Side-chain preferences of a minibinder against an Actinomycetes amidohydrolase

An aspartate in a β-strand, its backbone available for pairing with a partner strand, marks this site on an amidohydrolase family protein from an Actinomycetes bacterium. The binder is a 67-residue miniprotein. Every structure and binding effect described here is predicted by computation, not measured.

Target sequence: MLQPQVLETLKEIAHLGLTLDYVAINDAHIHAIAQVAGKIPSLKIVVDHAAKPDIAGHVLHPWKESMAALASNPQIFTKFSGFNTLSSPQWTVDDWRPYFEHIIDVFTPNRVMTGSDWPFSALANGYSTVWRAQQELIATLSIADQEKIARTTAINFYSLEI

Starting binder: MRRRKRYIIYLRRDGELWLVDAETGEVLKRSRSLRELLSAVADEDVVVVAMRGDDDSPGIYVIFRVR

Here is the predicted structure of the unmutated complex.
């Protein structure tokens, strides 16, 4: 459980219309943020890097079930980003595919966003090997869903005026 | 013209907040008051609140620097 003062700060964040980026690295963290979502349903939360599944280990369980349960909270979004850092050095796009397909399935394109690690860093190149692998997976979706993941989901989540 | 600045407010599990420059990773200010940190952010600037499930050091937020 989070300390009471942390919960009060999270309520203040929600009241001010701010969002929360949350970094989860295991099931206990996924469970904890789900409890926050239940207590503060007005708080928009994005889980960075799809909660860091062990792609290098080809491990899907229990991450798959935990993300499905998390996605039952409509205010929770996730980012399709950073999978290269979770992968073996010799990764291919096919290593990412089961994880990408799962987050699309359980969150839907309306609650998945991609891009650089905005706001933590500016995207330095749009043509990197990582970017191309991300685009390959995104290209398997309908054109409308590609637009959601590439652009409109993040605009809606962060209330961007760009 | 002034560029919009980008900030991260790192919310620690003990309730302390750190205002961080999103481009450099520099911790600019620490406070237990969200309002105090937000007073240092102009209305046109971007701020995102971030929290980790573990209470790692803020240095982890800067591992993705632009090359």
């Amino acid at each position: 459980m989070l300390q009471p003062q942390v919960l009060e700060t999270l309520k203040e964040i929600a009241h001010l219309g701010l969002t929360l980026d949350y970094v989860a690295i295991n099931d206990a963290h996924i469970h904890a943020i789900a409890q926050v979502a239940g207590k503060i349903p007005s708080l928009k939360i994005v889980v960075d890097h799809a909660a860091k599944p062990d792609i290098a280990g080809h491990v899907l369980h229990p991450w798959k079930e935990s993300m499905a349960a998390l996605a039952s909270n409509p205010q929770i979004f996730t980012k399709f980003s950073g999978f290269n850092t979770l992968s073996s050095p010799q990764w291919t796009v096919d290593d990412w595919r089961p994880y990408f397909e799962h987050i699309i399935d359980v969150f839907t394109p309306n609650r998945v966003m991609t891009g650089s690690d905005w706001p933590f860093s500016a995207l330095a190149n749009g043509y990197s090997t990582v970017w191309r692998a991300q685009q390959e997976l995104i290209a398997t979706l309908s054109i409308a869903d590609q637009e959601k993941i590439a652009r409109t989901t993040a605009i809606n989540f962060y209330s961007l005026e760009i | 013209m002034r560029r919009r600045k980008r900030y991260i407010i790192y919310l620690r599990r003990d309730g302390e907040l750190w205002l961080v420059d999103a481009e450099t990773g520099e911790v600019l200010k620490r406070s237990r008051s969200l309002r105090e940190l937000l007073s240092a952010v102009a209305d046109e600037d971007v701020v995102v609140v971030a929290m980790r499930g573990d209470d790692d050091s803020p240095g982890i937020y800067v591992i993705f620097r632009v090359r």

That aspartate is target Asp21. The binder's fourth strand runs alongside it, with Val49, Met51 and Gly53 forming backbone hydrogen bonds to target Asp21 or Val23. Nearby, binder Leu11, Leu17 and Leu34 cover a target helix bearing Val6, Thr9, Leu10 and Ile13. Each design is built from and compared with the best so far, called the template. Replacements are always in the binder.

(1) Leu11Phe alters a first-strand residue that rests against target Val6, Thr9 and Leu10. Predicted affinity falls sharply. The phenylalanine keeps these neighbours and reaches target Ile13, but binder Met51 loses target Val6. The ring is probably too bulky, disturbing the packing around it.

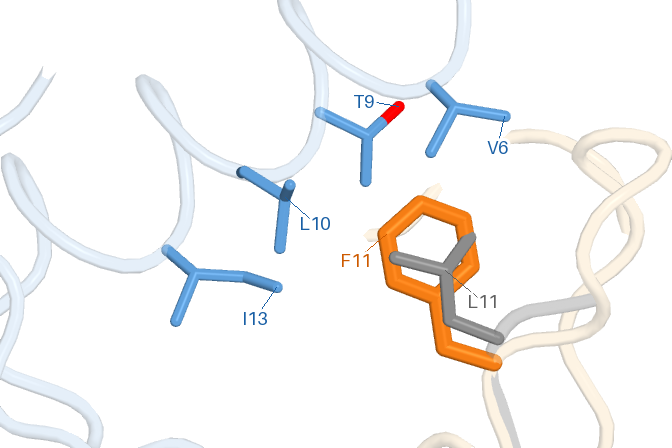
Leu11Phe beside target Val6, Thr9, Leu10 and Ile13, with the old side chain gray, the new one orange and target residues blue. In every panel, a dashed line is a polar contact in that particular model; some don't hold up in repeat predictions, and the text doesn't count them.

(2) Arg13Gln, Leu17Tyr and Val48Glu are combined. Loop residue Arg13 grazes target Gln3 and Val6, Leu17 lies against target Thr9, and Val48 against target Asp21 and Tyr158. The set is expected to hurt greatly, and no reliable binding arrangement emerges. A glutamate beside target Asp21 could be repelled, though no replacement is isolated.

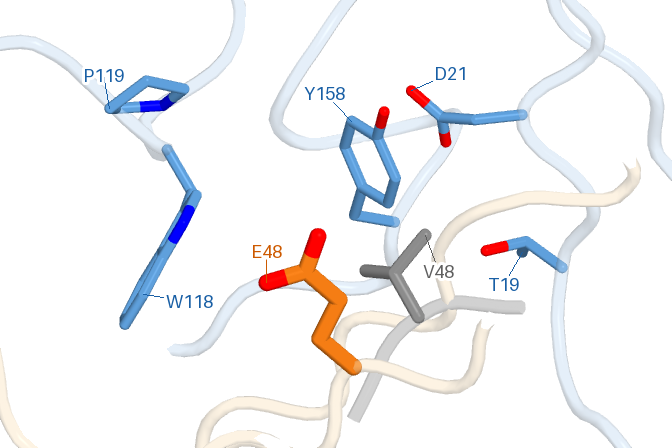
Val48Glu among target Thr19, Asp21, Trp118, Pro119 and Tyr158.

(3) This design carries Arg6Tyr, Val49Asn and Arg52Phe. Arg6 has no steady target partner. Val49 contacts target Ile13 and Leu20 and pairs with Asp21, while Arg52 leans on target Val23, near the similarly charged target Lys52. Computed binding goes down. The binder shifts, Tyr6 and Asn49 hold no steady contact, and Phe52 only brushes target Val23. Binder Met51 also loses its backbone bonds, so disrupted strand pairing is a plausible cause.

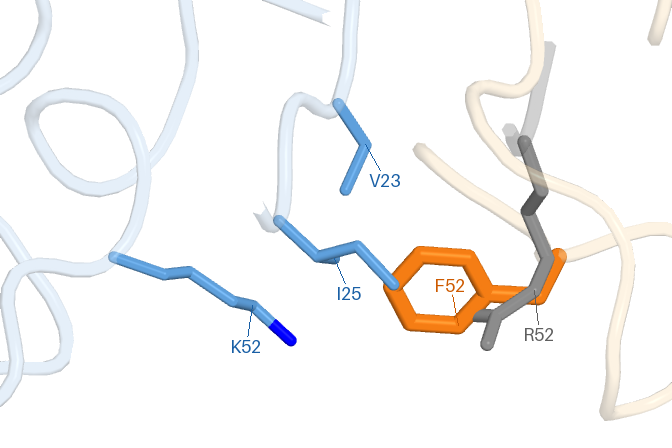
Arg52Phe with target Val23, Ile25 and Lys52.

(4) Leu17His changes only the second-strand leucine that covers target Thr9. It is predicted to be severely damaging, and the complex cannot be modelled with confidence. A polar, rigid ring may substitute poorly for leucine against the helix.

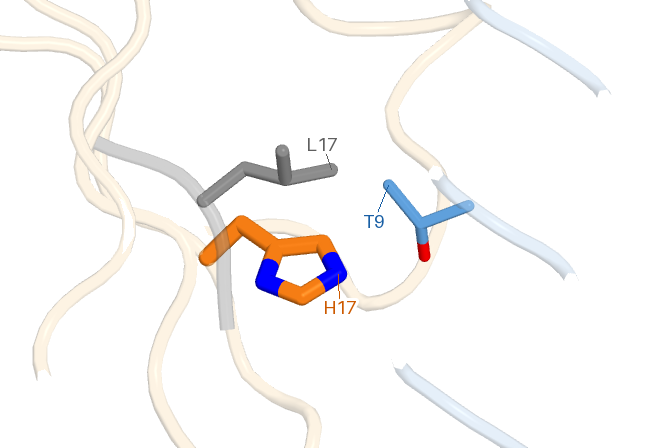
Leu17His next to target Thr9.

(5) Arg13Ala, Asp14Ser and Ala22Ser all lie in loops. Arg13 and Asp14 skim the target between Gln3 and Val6, and Ala22 has no steady contact. Predicted affinity is essentially unchanged. Ala13 and Ser14 still graze target Val6 and Ser22 stays clear, suggesting that these side chains contribute little.

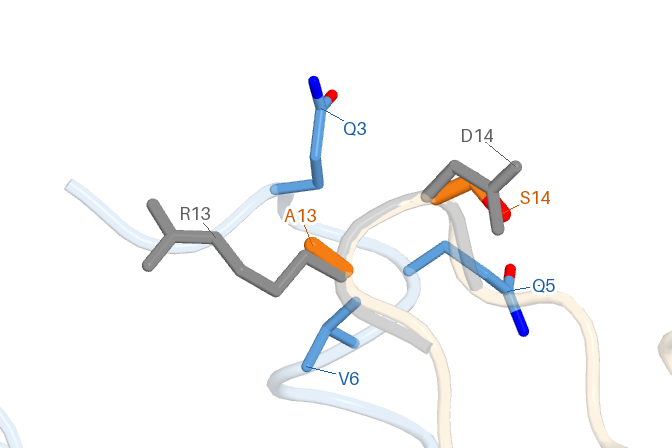
Asp14Ser and Arg13Ala near target Gln3, Gln5 and Val6.

(6) Leu11Glu puts an acid in place of the leucine that meets target Val6, Thr9 and Leu10. Computed binding goes down steeply, with no dependable placement of the binder. Burying a carboxylate against this largely nonpolar patch would probably cost hydration with little in return.

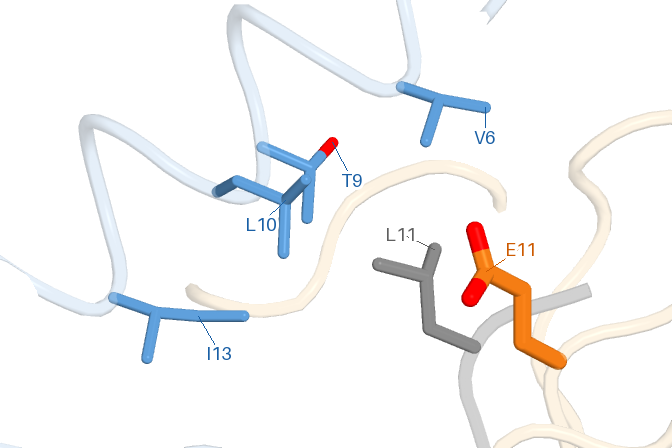
Leu11Glu with target Val6, Thr9, Leu10 and Ile13.

(7) Arg6Leu, Leu11Phe and Ala50Thr affect, respectively, a residue without steady contact, the leucine on the target helix, and an alanine lightly touching target Leu20 and Asp21. Together they are expected to hurt badly. Phe11 again reaches target Ile13, Thr50 hydrogen-bonds to the backbone of target Asp21, and binder Arg35 gains a salt bridge to target Glu12. However, the binder moves and its Gly53 loses a hydrogen bond to target His29. Leu11Phe, unfavorable alone, may be sufficient explanation.

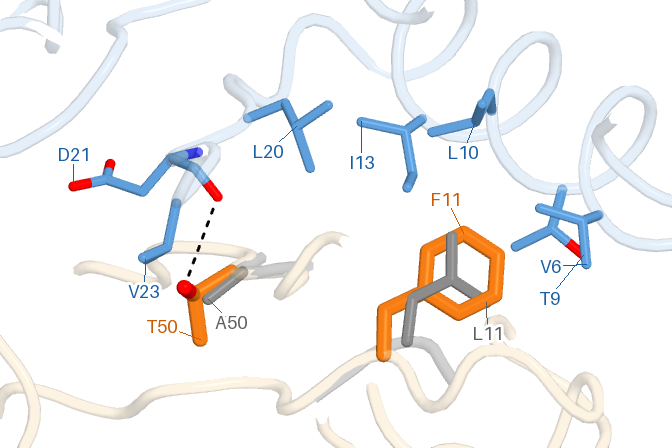
Leu11Phe and Ala50Thr with target Val6, Thr9, Leu10, Ile13, Leu20, Asp21 and Val23.

(8) Arg13Ser shortens the loop residue at the fringe of target Gln3 and Val6. It is predicted to be tolerated, with no clear gain. Serine makes the same glancing contacts, so arginine's length and charge appear dispensable.

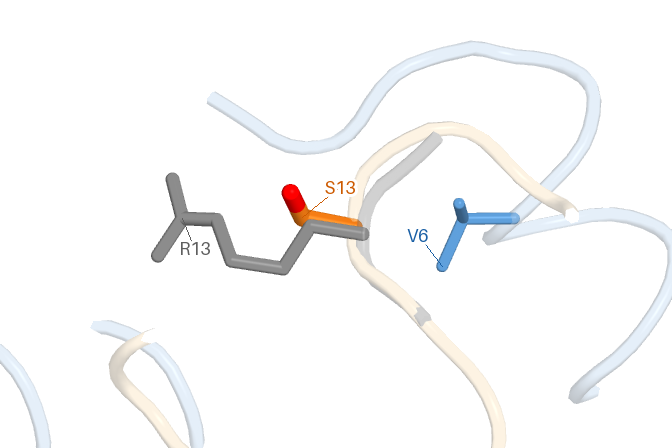
Arg13Ser near target Val6.

(9) Tyr10Phe removes a hydroxyl from a first-strand residue with no steady target contact. Predicted affinity rises, and this design becomes the template. Phe10 does not engage the target either, so contacts leave the gain unexplained; an effect on the binder's own fold is possible.

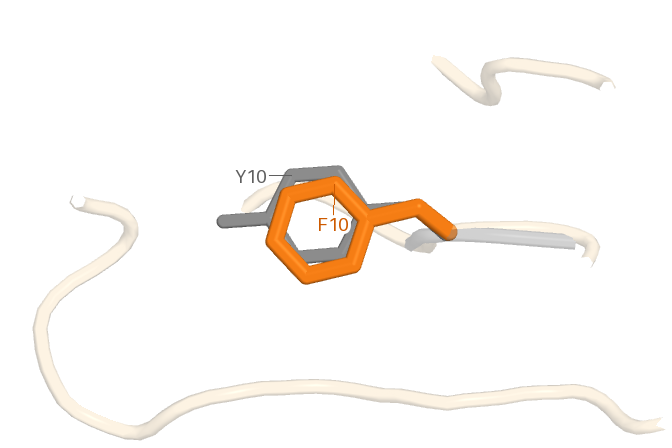
Tyr10Phe, with no target residue close enough to draw.

(10) Arg52Phe is now made alone, removing the arginine that lies on target Val23 near target Lys52. The replacement is predicted to be strongly damaging. The binder shifts, and Phe52 settles against target Leu2, Tyr22 and His29, hydrogen-bonding to the last through its backbone. Any relief of charge repulsion seems outweighed by the altered fit.

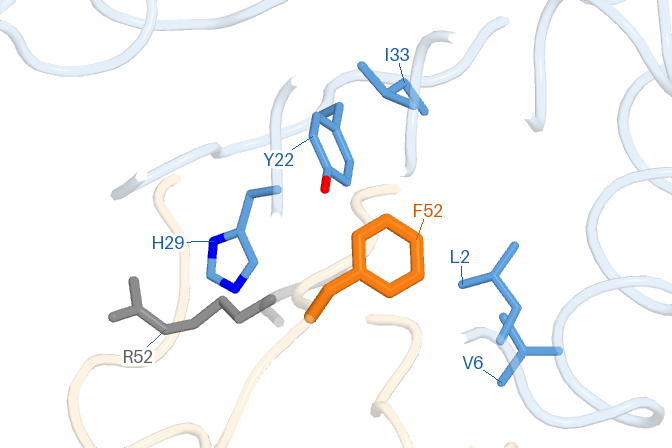
Arg52Phe among target Leu2, Val6, Tyr22, His29 and Ile33.

(11) Leu11Met accompanies Phe64Leu and Val66Arg in the binder's second helix. In this template Leu11 retains its usual partners, Phe64 contacts target Phe120, Ala154 and Tyr158, and Val66 skims target Glu161. Predicted affinity falls. Met11 preserves the leucine's contacts, but the binder moves and neither Leu64 nor Arg66 holds the target. Losing the aromatic packing may matter, although the effects are not separated.

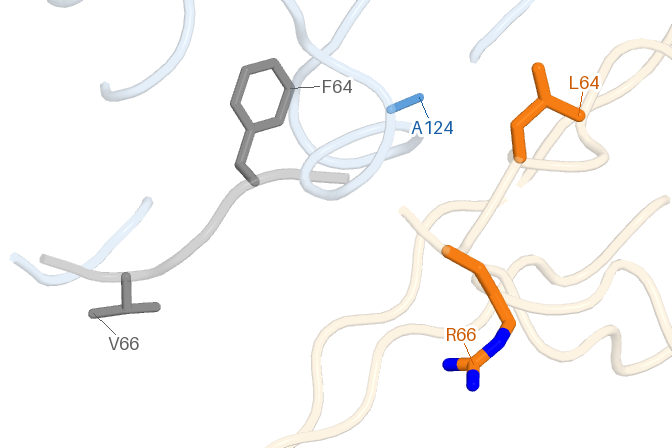
Phe64Leu and Val66Arg near target Ala124.

(12) Ala40Glu, Val46Glu and Ile60Arg introduce charges. Ala40 and Val46 lack steady target contacts, and Ile60 just reaches target Asp117. Computed binding goes up, and all three pass into the template. None of the new side chains has a steady target partner, so contacts do not explain the result. Charged residues may suit exposed positions better, but none can be credited individually.

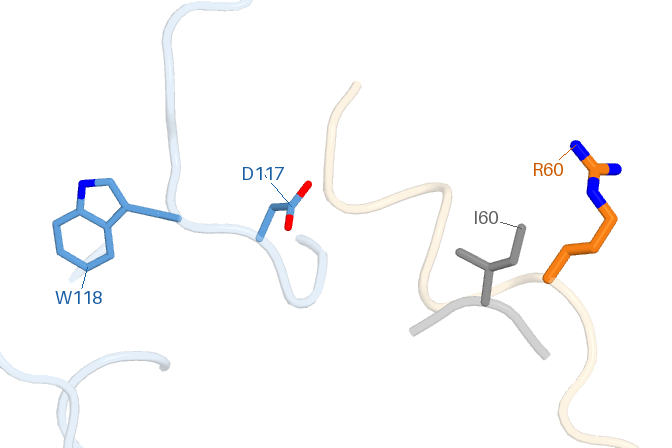
Ile60Arg near target Asp117 and Trp118.

(13) Arg13Ser and Arg52Phe are joined by Asp54Glu. The arginines sit as before, near target Val6 and on target Val23 respectively, and Asp54 lies against target Ile25. This combination is expected to hurt. Ser13 stays peripheral and Phe52 keeps target Val23, but the binder shifts and Glu54 only grazes target Ile25 and His29. The loop after the fourth strand probably fits less closely.

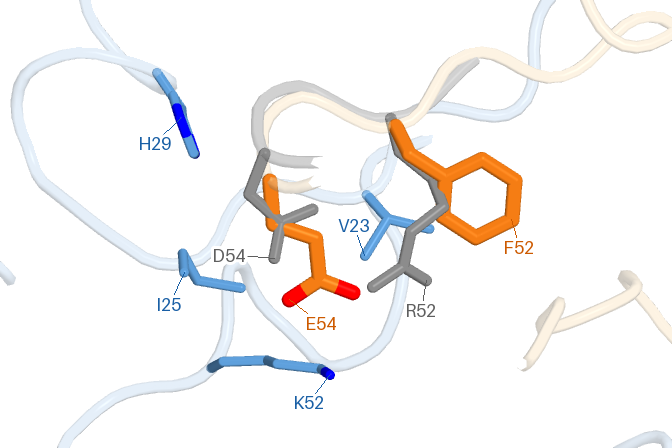
Arg52Phe and Asp54Glu with target Val23, Ile25, His29 and Lys52.

(14) Arg13Ser and Asp54Glu, at the fringe of target Val6 and against target Ile25, now come with Val49Pro. Val49 contacts target Ile13 and pairs with the backbone of target Asp21. Predicted affinity falls a long way. The binder docks differently, with Pro49 scarcely reaching target Asp21 and Glu54 making no steady contact. Proline lacks an amide hydrogen and fits strands poorly, making it the likeliest cause.

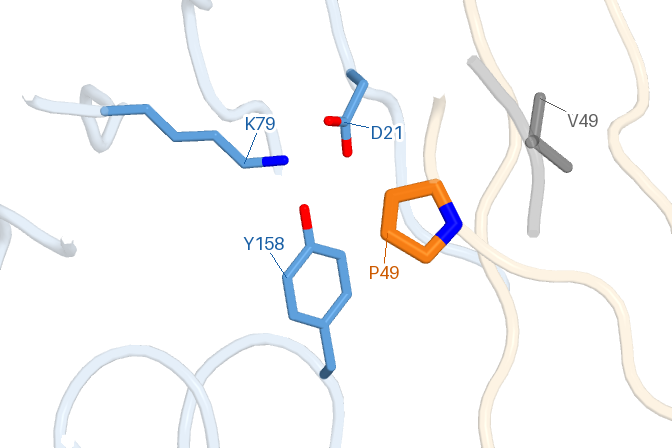
Val49Pro with target Asp21, Lys79 and Tyr158.

(15) Arg13Ser and Arg52Phe, at the positions facing target Val6 and Val23, are combined with Pro58Ile, in a loop position without steady contact. Computed binding holds about level. Phe52 stays on target Val23 and Ile58 finds no partner. As the binder shifts, its Asp54 loses target Ile25, while its Arg6 meets target Trp118 and its Ile8 meets target Pro119 and Phe120. These gains may offset the loss.

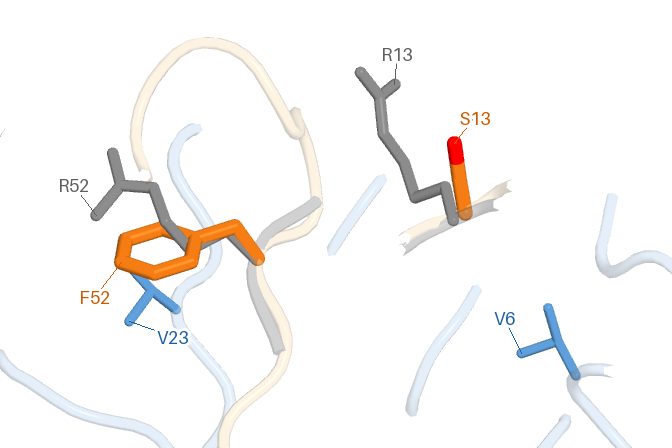
Arg52Phe and Arg13Ser with target Val6 and Val23.

(16) Arg13Ser is made alone in the current template, where the arginine still skims target Gln3 and Val6. Predicted affinity hardly moves. Serine keeps those light contacts, and although binder Met51 loses target Val6, the position again seems permissive.

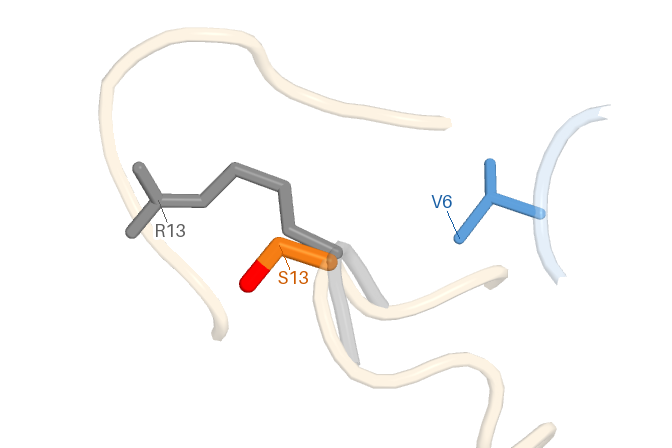
Arg13Ser beside target Val6.

(17) Arg52Phe is also made alone in this template, replacing the arginine on target Val23. Computed binding goes down. Phe52 retains that contact, but the binder shifts and its Asp54 leaves target Ile25. Every design with this phenylalanine is displaced, which suggests that arginine helps to seat the end of the strand.

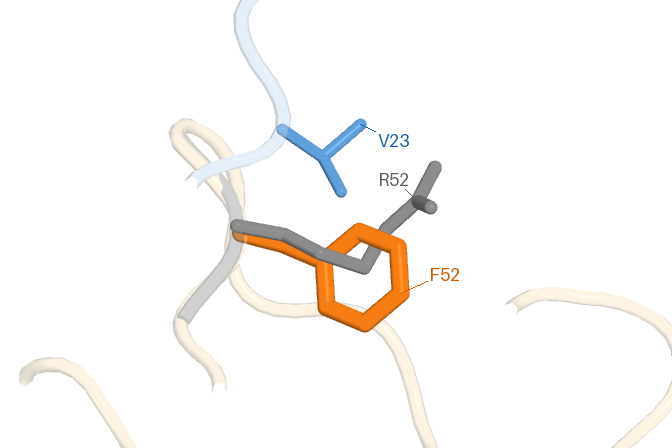
Arg52Phe against target Val23.

(18) Val48Leu, Val49His and Arg52Tyr enlarge or reshape fourth-strand residues that contact, in turn, target Asp21 and Tyr158, target Ile13 and Asp21, and target Val23. The design is predicted to be highly damaging. Leu48 loses its partners to His49. Tyr52 nestles among target Leu2, Val6, Leu20 and Tyr22 and takes over backbone pairing with Asp21 from binder Met51, while binder Leu34 loses target Ile13. The strand appears to slip by one residue, and its new contacts evidently do not compensate.

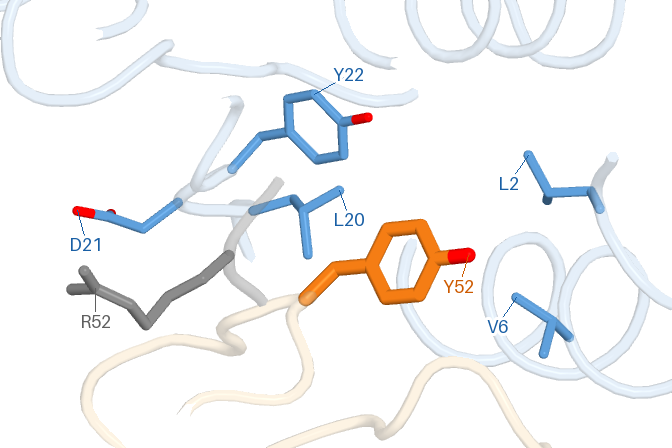
Arg52Tyr among target Leu2, Val6, Leu20, Asp21 and Tyr22.

The best design overall is design 12, which carries Tyr10Phe, Ala40Glu, Val46Glu and Ile60Arg. Its interface is modelled with confidence, and its predicted affinity is far above that of the starting binder.

Final binder: MRRRKRYIIFLRRDGELWLVDAETGEVLKRSRSLRELLSEVADEDEVVVAMRGDDDSPGRYVIFRVR

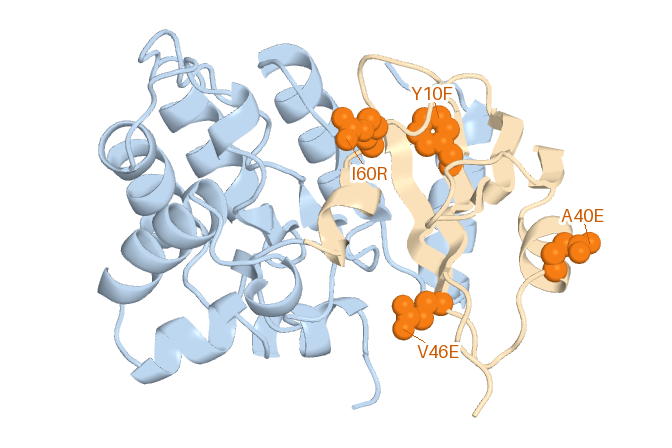
The final complex, with the target pale blue, the binder pale orange and side chains that differ from the start as orange spheres.

The predictions favor a binder that pairs its strand with target Asp21 and Val23 in the original register, using Val49, Met51 and Gly53. Compact valines suit binder positions 48 and 49, and Met51 supplies flexible nonpolar packing against target Val6 and Tyr22. Arginine is preferred to phenylalanine at binder position 52, despite the neighbouring target lysine. Against the target's Val6 to Leu18 surface, the predictions favor aliphatic side chains: binder Leu11 and Leu17, supported by the untested Leu34 and Leu38. Around this core, the final model adds salt bridges from binder Arg6 to target Asp117 and binder Arg35 to target Glu12, with binder Asp54 against target Ile25 and binder Tyr61 against target Val23 and His49.

The same predictions argue against phenylalanine or glutamate at binder position 11, histidine at 17 and, less directly, an acid at 48 or a polar residue or proline at 49. Binder position 13 accepts small residues readily. What they favor is an intact central fit, with refinement at positions that make little or no contact with the target.